# Designing a minibinder against YafP

The target was YafP, a putative N-acetyltransferase from Phaeobacter, or possibly one domain of it.

Target sequence: MSDAAKGRLRAADPSDAAALARVFFRAIHIGAASAYDDAQRNAWCPAMPPTERFEDRLRDGRRTWVWVMPFNGEEQPVAFIDLQSKGDGLGHIDMLFCDPDVAGQGIASRLFTYLEQFARELRLTCLRVEASELAAPLFKSRGFVVLERQDIRRNNVTLHNYRMEKHL

Starting binder, 76 residues: DESSEEVIEILLDAFDDEEQKEEFSAMWERIRERARERGRNDPEVRAMLRELVEKFPEIFRKQGLDLPVEFLVNLL

The two are predicted to dock like this:
Amino acid sequence: MSDAAKGRLRAADPSDAAALARVFFRAIHIGAASAYDDAQRNAWCPAMPPTERFEDRLRDGRRTWVWVMPFNGEEQPVAFIDLQSKGDGLGHIDMLFCDPDVAGQGIASRLFTYLEQFARELRLTCLRVEASELAAPLFKSRGFVVLERQDIRRNNVTLHNYRMEKHL
Amino acid sequence: DESSEEVIEILLDAFDDEEQKEEFSAMWERIRERARERGRNDPEVRAMLRELVEKFPEIFRKQGLDLPVEFLVNLL
Repeated sequence: MSDAAKGRLRAADPSDAAALARVFFRAIHIGAASAYDDAQRNAWCPAMPPTERFEDRLRDGRRTWVWVMPFNGEEQPVAFIDLQSKGDGLGHIDMLFCDPDVAGQGIASRLFTYLEQFARELRLTCLRVEASELAAPLFKSRGFVVLERQDIRRNNVTLHNYRMEKHL
Repeated sequence: DESSEEVIEILLDAFDDEEQKEEFSAMWERIRERARERGRNDPEVRAMLRELVEKFPEIFRKQGLDLPVEFLVNLL
């Protein structure tokens, strides 16, 4: 309990890719079950993503931070957030996911706090995100406003999210 | 403010060595005090920030910070 509760933040590196895929998969299929039905979660994440997908993301110039916790004697990523610079002072948060086993401990909020400070270091003037039902309350509490609710069709299933922004 | 304290706490949690953690914390508090007295853009405050970054370069590297002095100035 004590070691798992302490966790810490670091920059991600490509060797984290398999752990990020696992967090993504588990957050959607277990964590998002309260807000999205089986068909929606399967359309969102049909299978464990290939590690290469996350390796590519970690190498494409975006910045990614992970929260790591001890697990079986090793520090394992259990949550992550990323930031893409889009030009003209605009930052886009593409993913924010937390393993359901550690949800509700303020980890996502701490990841966002750090990302926001980094965005100010870069002198970004606006952050945008397409937030799920689960993530939207966090972003709203941090000063994001909803611009629109979006319906996205995947494999004959409709998923929704919220396009949100915050001016820095 | 509370967000600034949270960010500093995150940095402090990255230390493995308690003595280094305590030294960083003490230096940061002195910088904060000087910034309250002189302003965060004061040349001495910025020199103190550069000294802090130079003394603990590994922590800022672990955090992926490109401009650690500017990152810290924004917390003052």

The site on the target combined a helical face, running from R110 to E121, with strand residues including R8, L9, R63 and W65. Arginines surrounded a hydrophobic patch formed by L9, Y114 and F118. The binder met it with helix 1, the end of helix 4, the following loop and helix 5.

Every structure and outcome here was predicted, and no binding was measured. Each mutant was compared with the parent sequence, meaning the best design up to that point. Mutated positions always belong to the binder.

## 1. E to R at position 70

E70, in binder helix 5, had no stable contact with the target. The mutant outperformed the parent sequence in silico, and R70 was carried forward. The arginine lay against the target's E121 and R123 and hydrogen-bonded to the E121 backbone. These added contacts probably outweighed the nearby positive charge of R123.

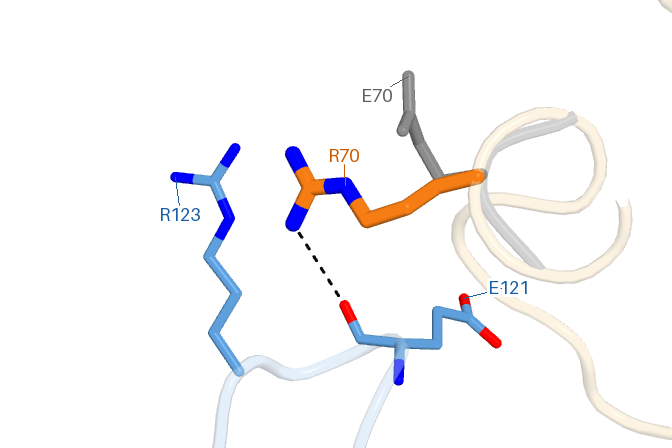
E to R at position 70 beside target E121 and R123, with the old side chain gray, the new one orange and target residues blue. In every panel, a dashed line is a polar contact in that particular model; the text counts only contacts that most of the models share.

## 2. Q to E at position 63

In helix 4, Q63 rested on target L9 and Y114, hydrogen-bonded to Y114 and the L9 backbone, and bonded through its own backbone to target W65. The mutant underperformed by a wide margin in silico and was dropped. No reliable binding pose emerged. Glutamate resembles glutamine in shape, so the likely problem was a charge against a hydrophobic surface.

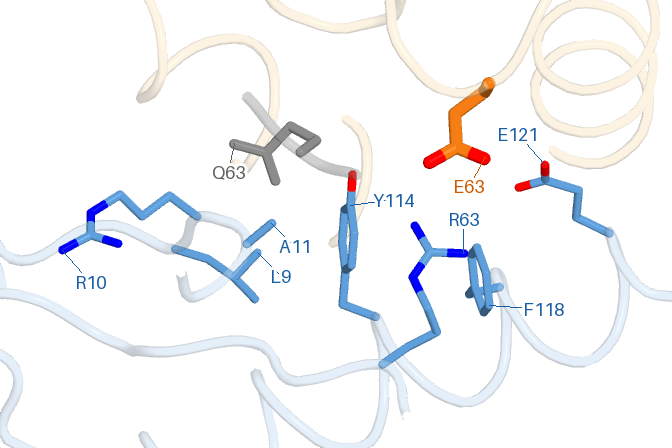
Q to E at position 63, overlaid on the parent's pose, near target L9, R63 and Y114.

## 3. L to E at position 65

The binder's loop residue L65 sat on the target's Y114 and F118. In silico, this mutant fell far below the parent sequence, which was retained. It could not be placed on the target with confidence. Burying a carboxylate against aromatic rings probably cost too much in lost hydration.

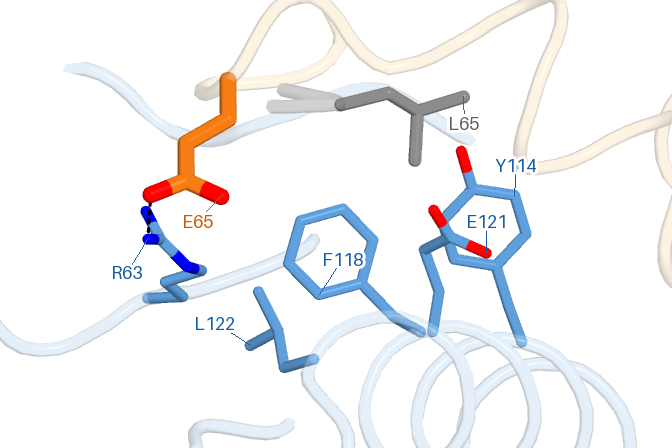
L to E at position 65, with target Y114, F118 and E121.

## 4. E to S at position 6 and F to A at position 71

E6, in helix 1, formed a salt bridge with target R110 and a hydrogen bond with T113. F71, in helix 5, lay against target Y114, Q117, F118 and E121. The double mutant underperformed severely in silico and was discarded. Its pose was uncertain. Removing the large ring was a plausible cause, but the two mutations were not tested separately.

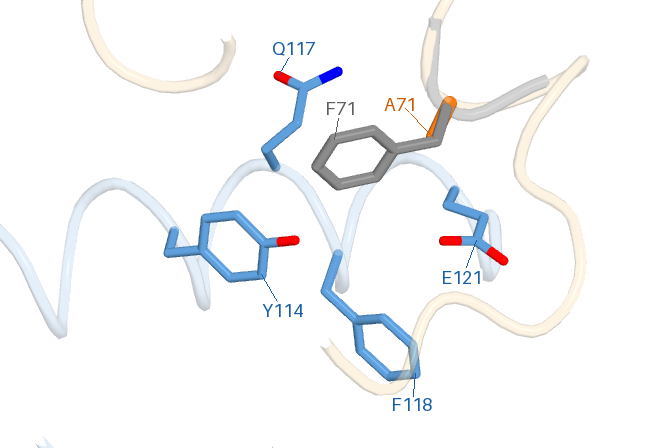
F to A at position 71, overlaid on the parent's pose, with target Y114, Q117, F118 and E121.

## 5. A to W at position 14 and D to Y at position 66

The backbone of A14, in helix 1, hydrogen-bonded to target R8. Loop residue D66 made a salt bridge with target R63 and a backbone hydrogen bond with E121. The pair underperformed in silico and was not kept.

W14 spread over target R8, L9 and R10, whereas Y66 found no lasting partner. Binder R70 gained a salt bridge, but I10, L11 and Q63 each lost a contact. Either the tryptophan's bulk or the missing aspartate could have been responsible.

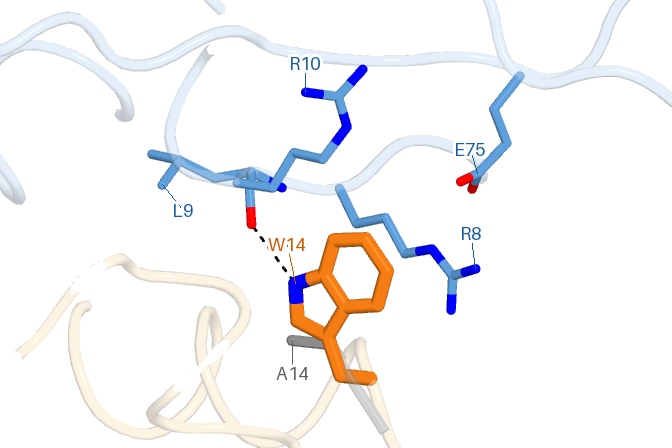
A to W at position 14, with target R8, L9 and R10.

## 6. L to Q at position 65

This mutation also replaced the leucine resting on target Y114 and F118. The parent sequence outperformed the mutant by far in silico and stayed in place. Q65 touched F118 and hydrogen-bonded to Y114, but binder L11 lost its contact with Y114 and L67 let go of target E121. Together with the glutamate result, this suggested that even uncharged polarity suited the spot poorly.

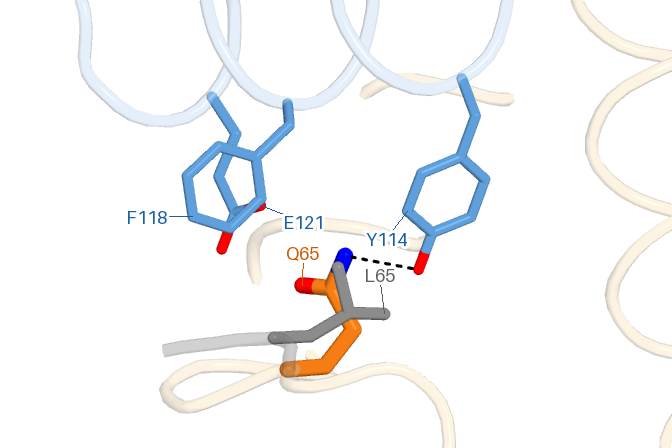
L to Q at position 65, with target Y114, F118 and E121.

## 7. Q to L at position 63

Q63 both packed against and hydrogen-bonded to target L9 and Y114. The leucine mutant outperformed in silico and became the parent sequence. L63 kept the packing, and its backbone bonded to target W65 and Y114, although binder I10, L11 and L65 each lost a contact. The amide's hydrogen bonds were apparently dispensable, and a nonpolar side chain may have been easier to bury.

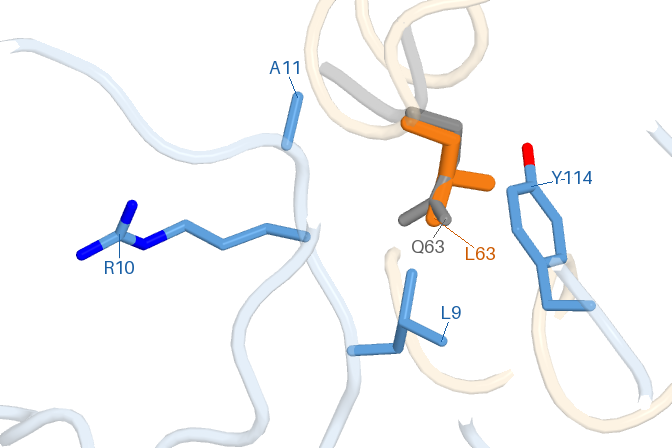
Q to L at position 63, with target L9, R10, A11 and Y114.

## 8. E to L at position 6

E6 lay against target R110 and T113, with a salt bridge to the first and a hydrogen bond to the second. This mutant performed on a par with the parent sequence in silico and was not adopted. L6 still touched both residues, while binder D66 and L67 picked up contacts with target E121. Packing seemed able to stand in for the polar bonds.

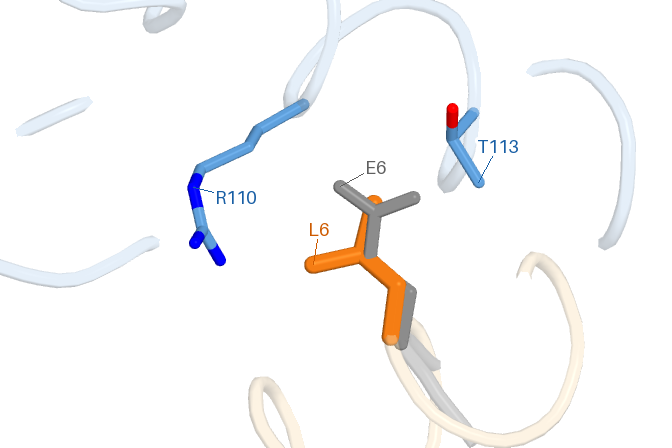
E to L at position 6, with target R110 and T113.

## 9. N to D at position 41

N41 lay in a binder loop with no persistent target contact. In silico the mutation made essentially no difference, and the parent sequence stood. D41 made no contact either, as expected away from the interface.

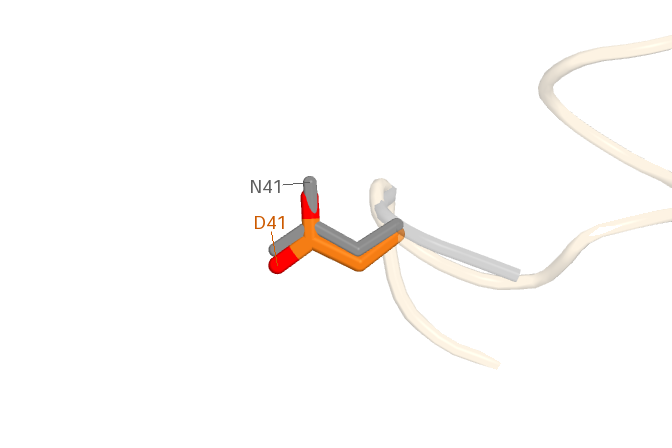
N to D at position 41, with no target residue near enough to draw.

## 10. S to D at position 3 and E to I at position 6

Early in helix 1, S3 only grazed target T113 and R142, while E6 bonded to R110 and T113. The double mutant outperformed the parent sequence in silico, and both mutations were kept.

D3 packed against T113 and formed a salt bridge with R142, despite the target's acidic E116 nearby. I6 rested on R110 and T113. Since leucine at position 6 had been neutral, the new salt bridge was a tempting explanation, but neither mutation was tested alone.

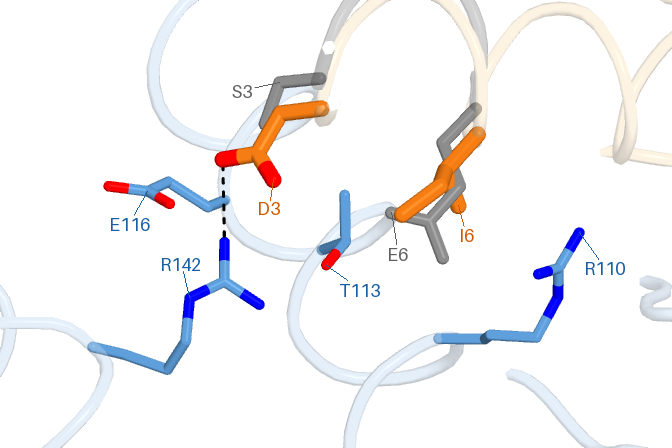
S to D at position 3 and E to I at position 6, with target R110, T113, E116 and R142.

## 11. F to L at position 15 and L to I at position 63

Loop residue F15 brushed target R8. L63 touched target L9 and bonded through its backbone to W65 and Y114. Together the mutations underperformed in silico, so neither was retained.

L15 made no stable contact, and I63 packed on L9 and Y114. Binder R70 gained a salt bridge, but D66 lost one, and A14 and L67 lost backbone hydrogen bonds. Isoleucine's branching may have disturbed the helix end, though position 15 could equally have mattered.

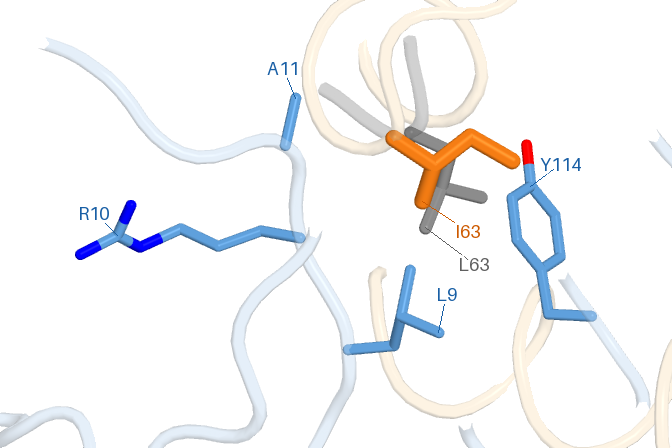
L to I at position 63, with target L9, R10, A11 and Y114.

## 12. L to R at position 63

Here the leucine lying on target L9 was replaced alone. The mutant underperformed in silico, leaving the parent sequence unchanged. The new arginine packed on L9 and Y114 and hydrogen-bonded to the L9 backbone, but came close to the target's R8. Repulsion may have contributed, although binder K62 no longer approached R8. With glutamate also disfavored, this position seemed to resist either charge.

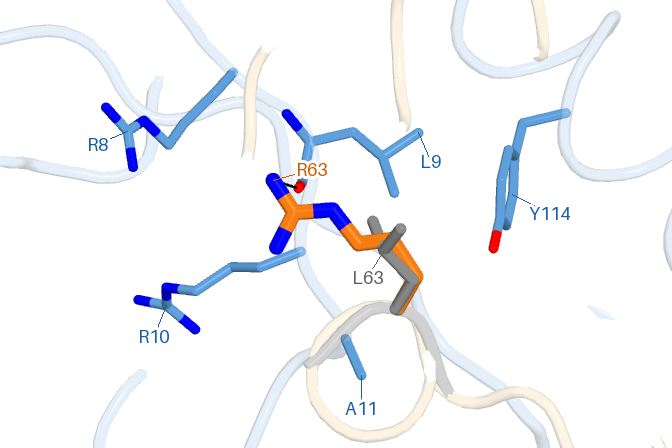
L to R at position 63, with target R8, L9 and Y114.

## 13. L to A at position 63

This mutation shortened the side chain that touched target L9. The mutant roughly matched the parent sequence in silico, and leucine was retained. A63 lost the L9 packing but kept the backbone bonds to target W65 and Y114. Binder L65 shifted from target F118 to Y114, and I10 and D66 gained contacts, perhaps compensating. Size appeared less important here than lack of charge.

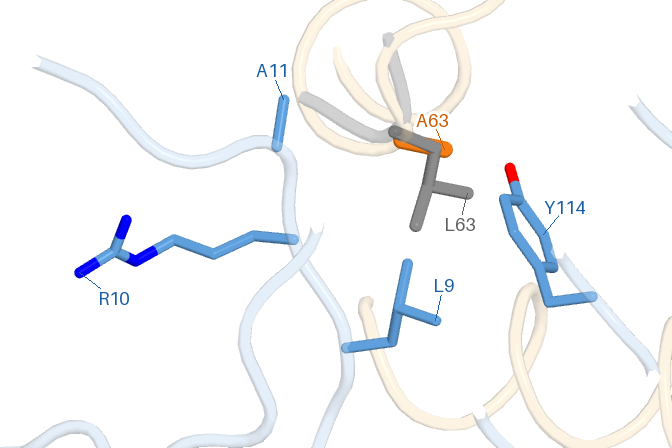
L to A at position 63, with target L9, A11 and Y114.

## 14. I to L at position 10 and N to S at position 74

I10, in helix 1, sat on target L9 and Y114. N74, in helix 5, only skimmed target Q117, R120 and E121. The result in silico was about level with the parent sequence, and the pair was set aside.

L10 additionally reached target W67, S74 hydrogen-bonded to Q117, and binder R70 formed a salt bridge with E121. Binder L67 lost its contacts with E121, so gains and losses may have cancelled.

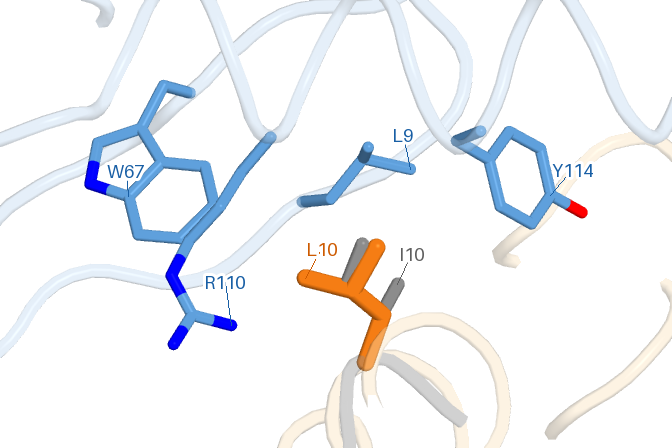
I to L at position 10, with target L9, W67, R110 and Y114.

## 15. F to W at position 71

F71 packed against target Y114, Q117, F118 and E121, with a backbone hydrogen bond to Q117. Tryptophan underperformed in silico and was not adopted. W71 lost the F118 contact and that hydrogen bond, while binder D13 and L67 also lost contacts. The larger ring probably could not settle into the same space.

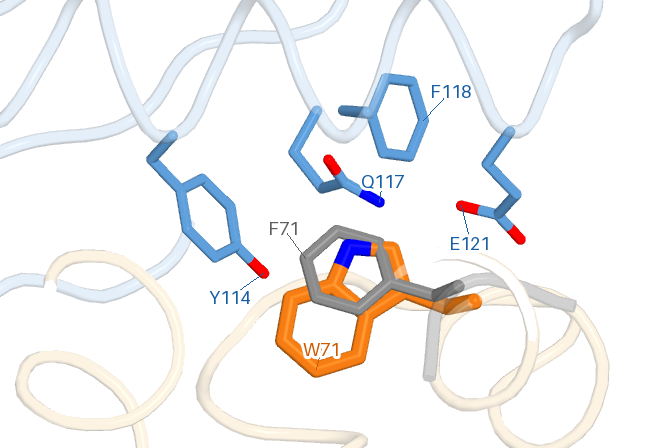
F to W at position 71, with target Y114, Q117, F118 and E121.

## The resulting design

The best design was mutant 10, which carried S to D at position 3, E to I at position 6, Q to L at position 63 and E to R at position 70. It far outperformed the starting binder in silico, and its interface was predicted with confidence.

Final sequence: DEDSEIVIEILLDAFDDEEQKEEFSAMWERIRERARERGRNDPEVRAMLRELVEKFPEIFRKLGLDLPVRFLVNLL

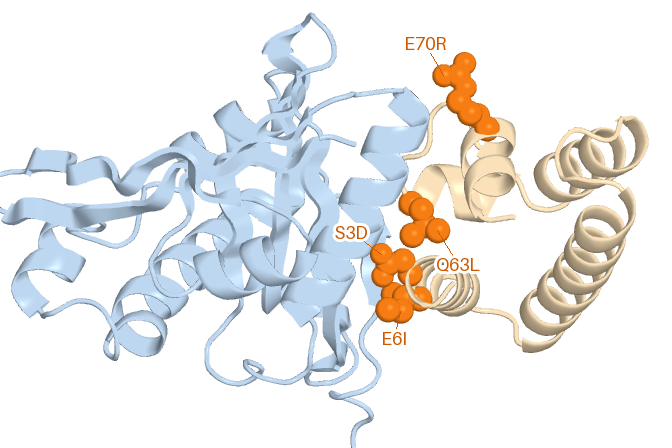
The final complex, with the target pale blue, the binder pale orange and side chains that differ from the start as orange spheres.

## What this target wants from a binder

The predictions favored a hydrophobic center over the target's L9, Y114 and F118. On the binder, that meant leucine at 65, phenylalanine at 71 and an uncharged, nonpolar residue such as leucine or alanine at 63, supported by V7 and I10. Position 6 tolerated an aliphatic side chain in place of its salt bridge.

At the rim, the predictions favored arginine at 70, reaching target E121. The best design also paired binder D3, E9, D16 and D66 with target R142, R110, R8 and R63, respectively, though no mutant isolated these salt bridges. Backbone hydrogen bonds from binder positions 62 to 64 fastened it to the target's strands.

The changes to avoid, according to the models, were charge at 63, polar or acidic side chains at 65 and a larger ring at 71. Shrinking 71 to alanine was also suspect, although it was tested only alongside another mutation.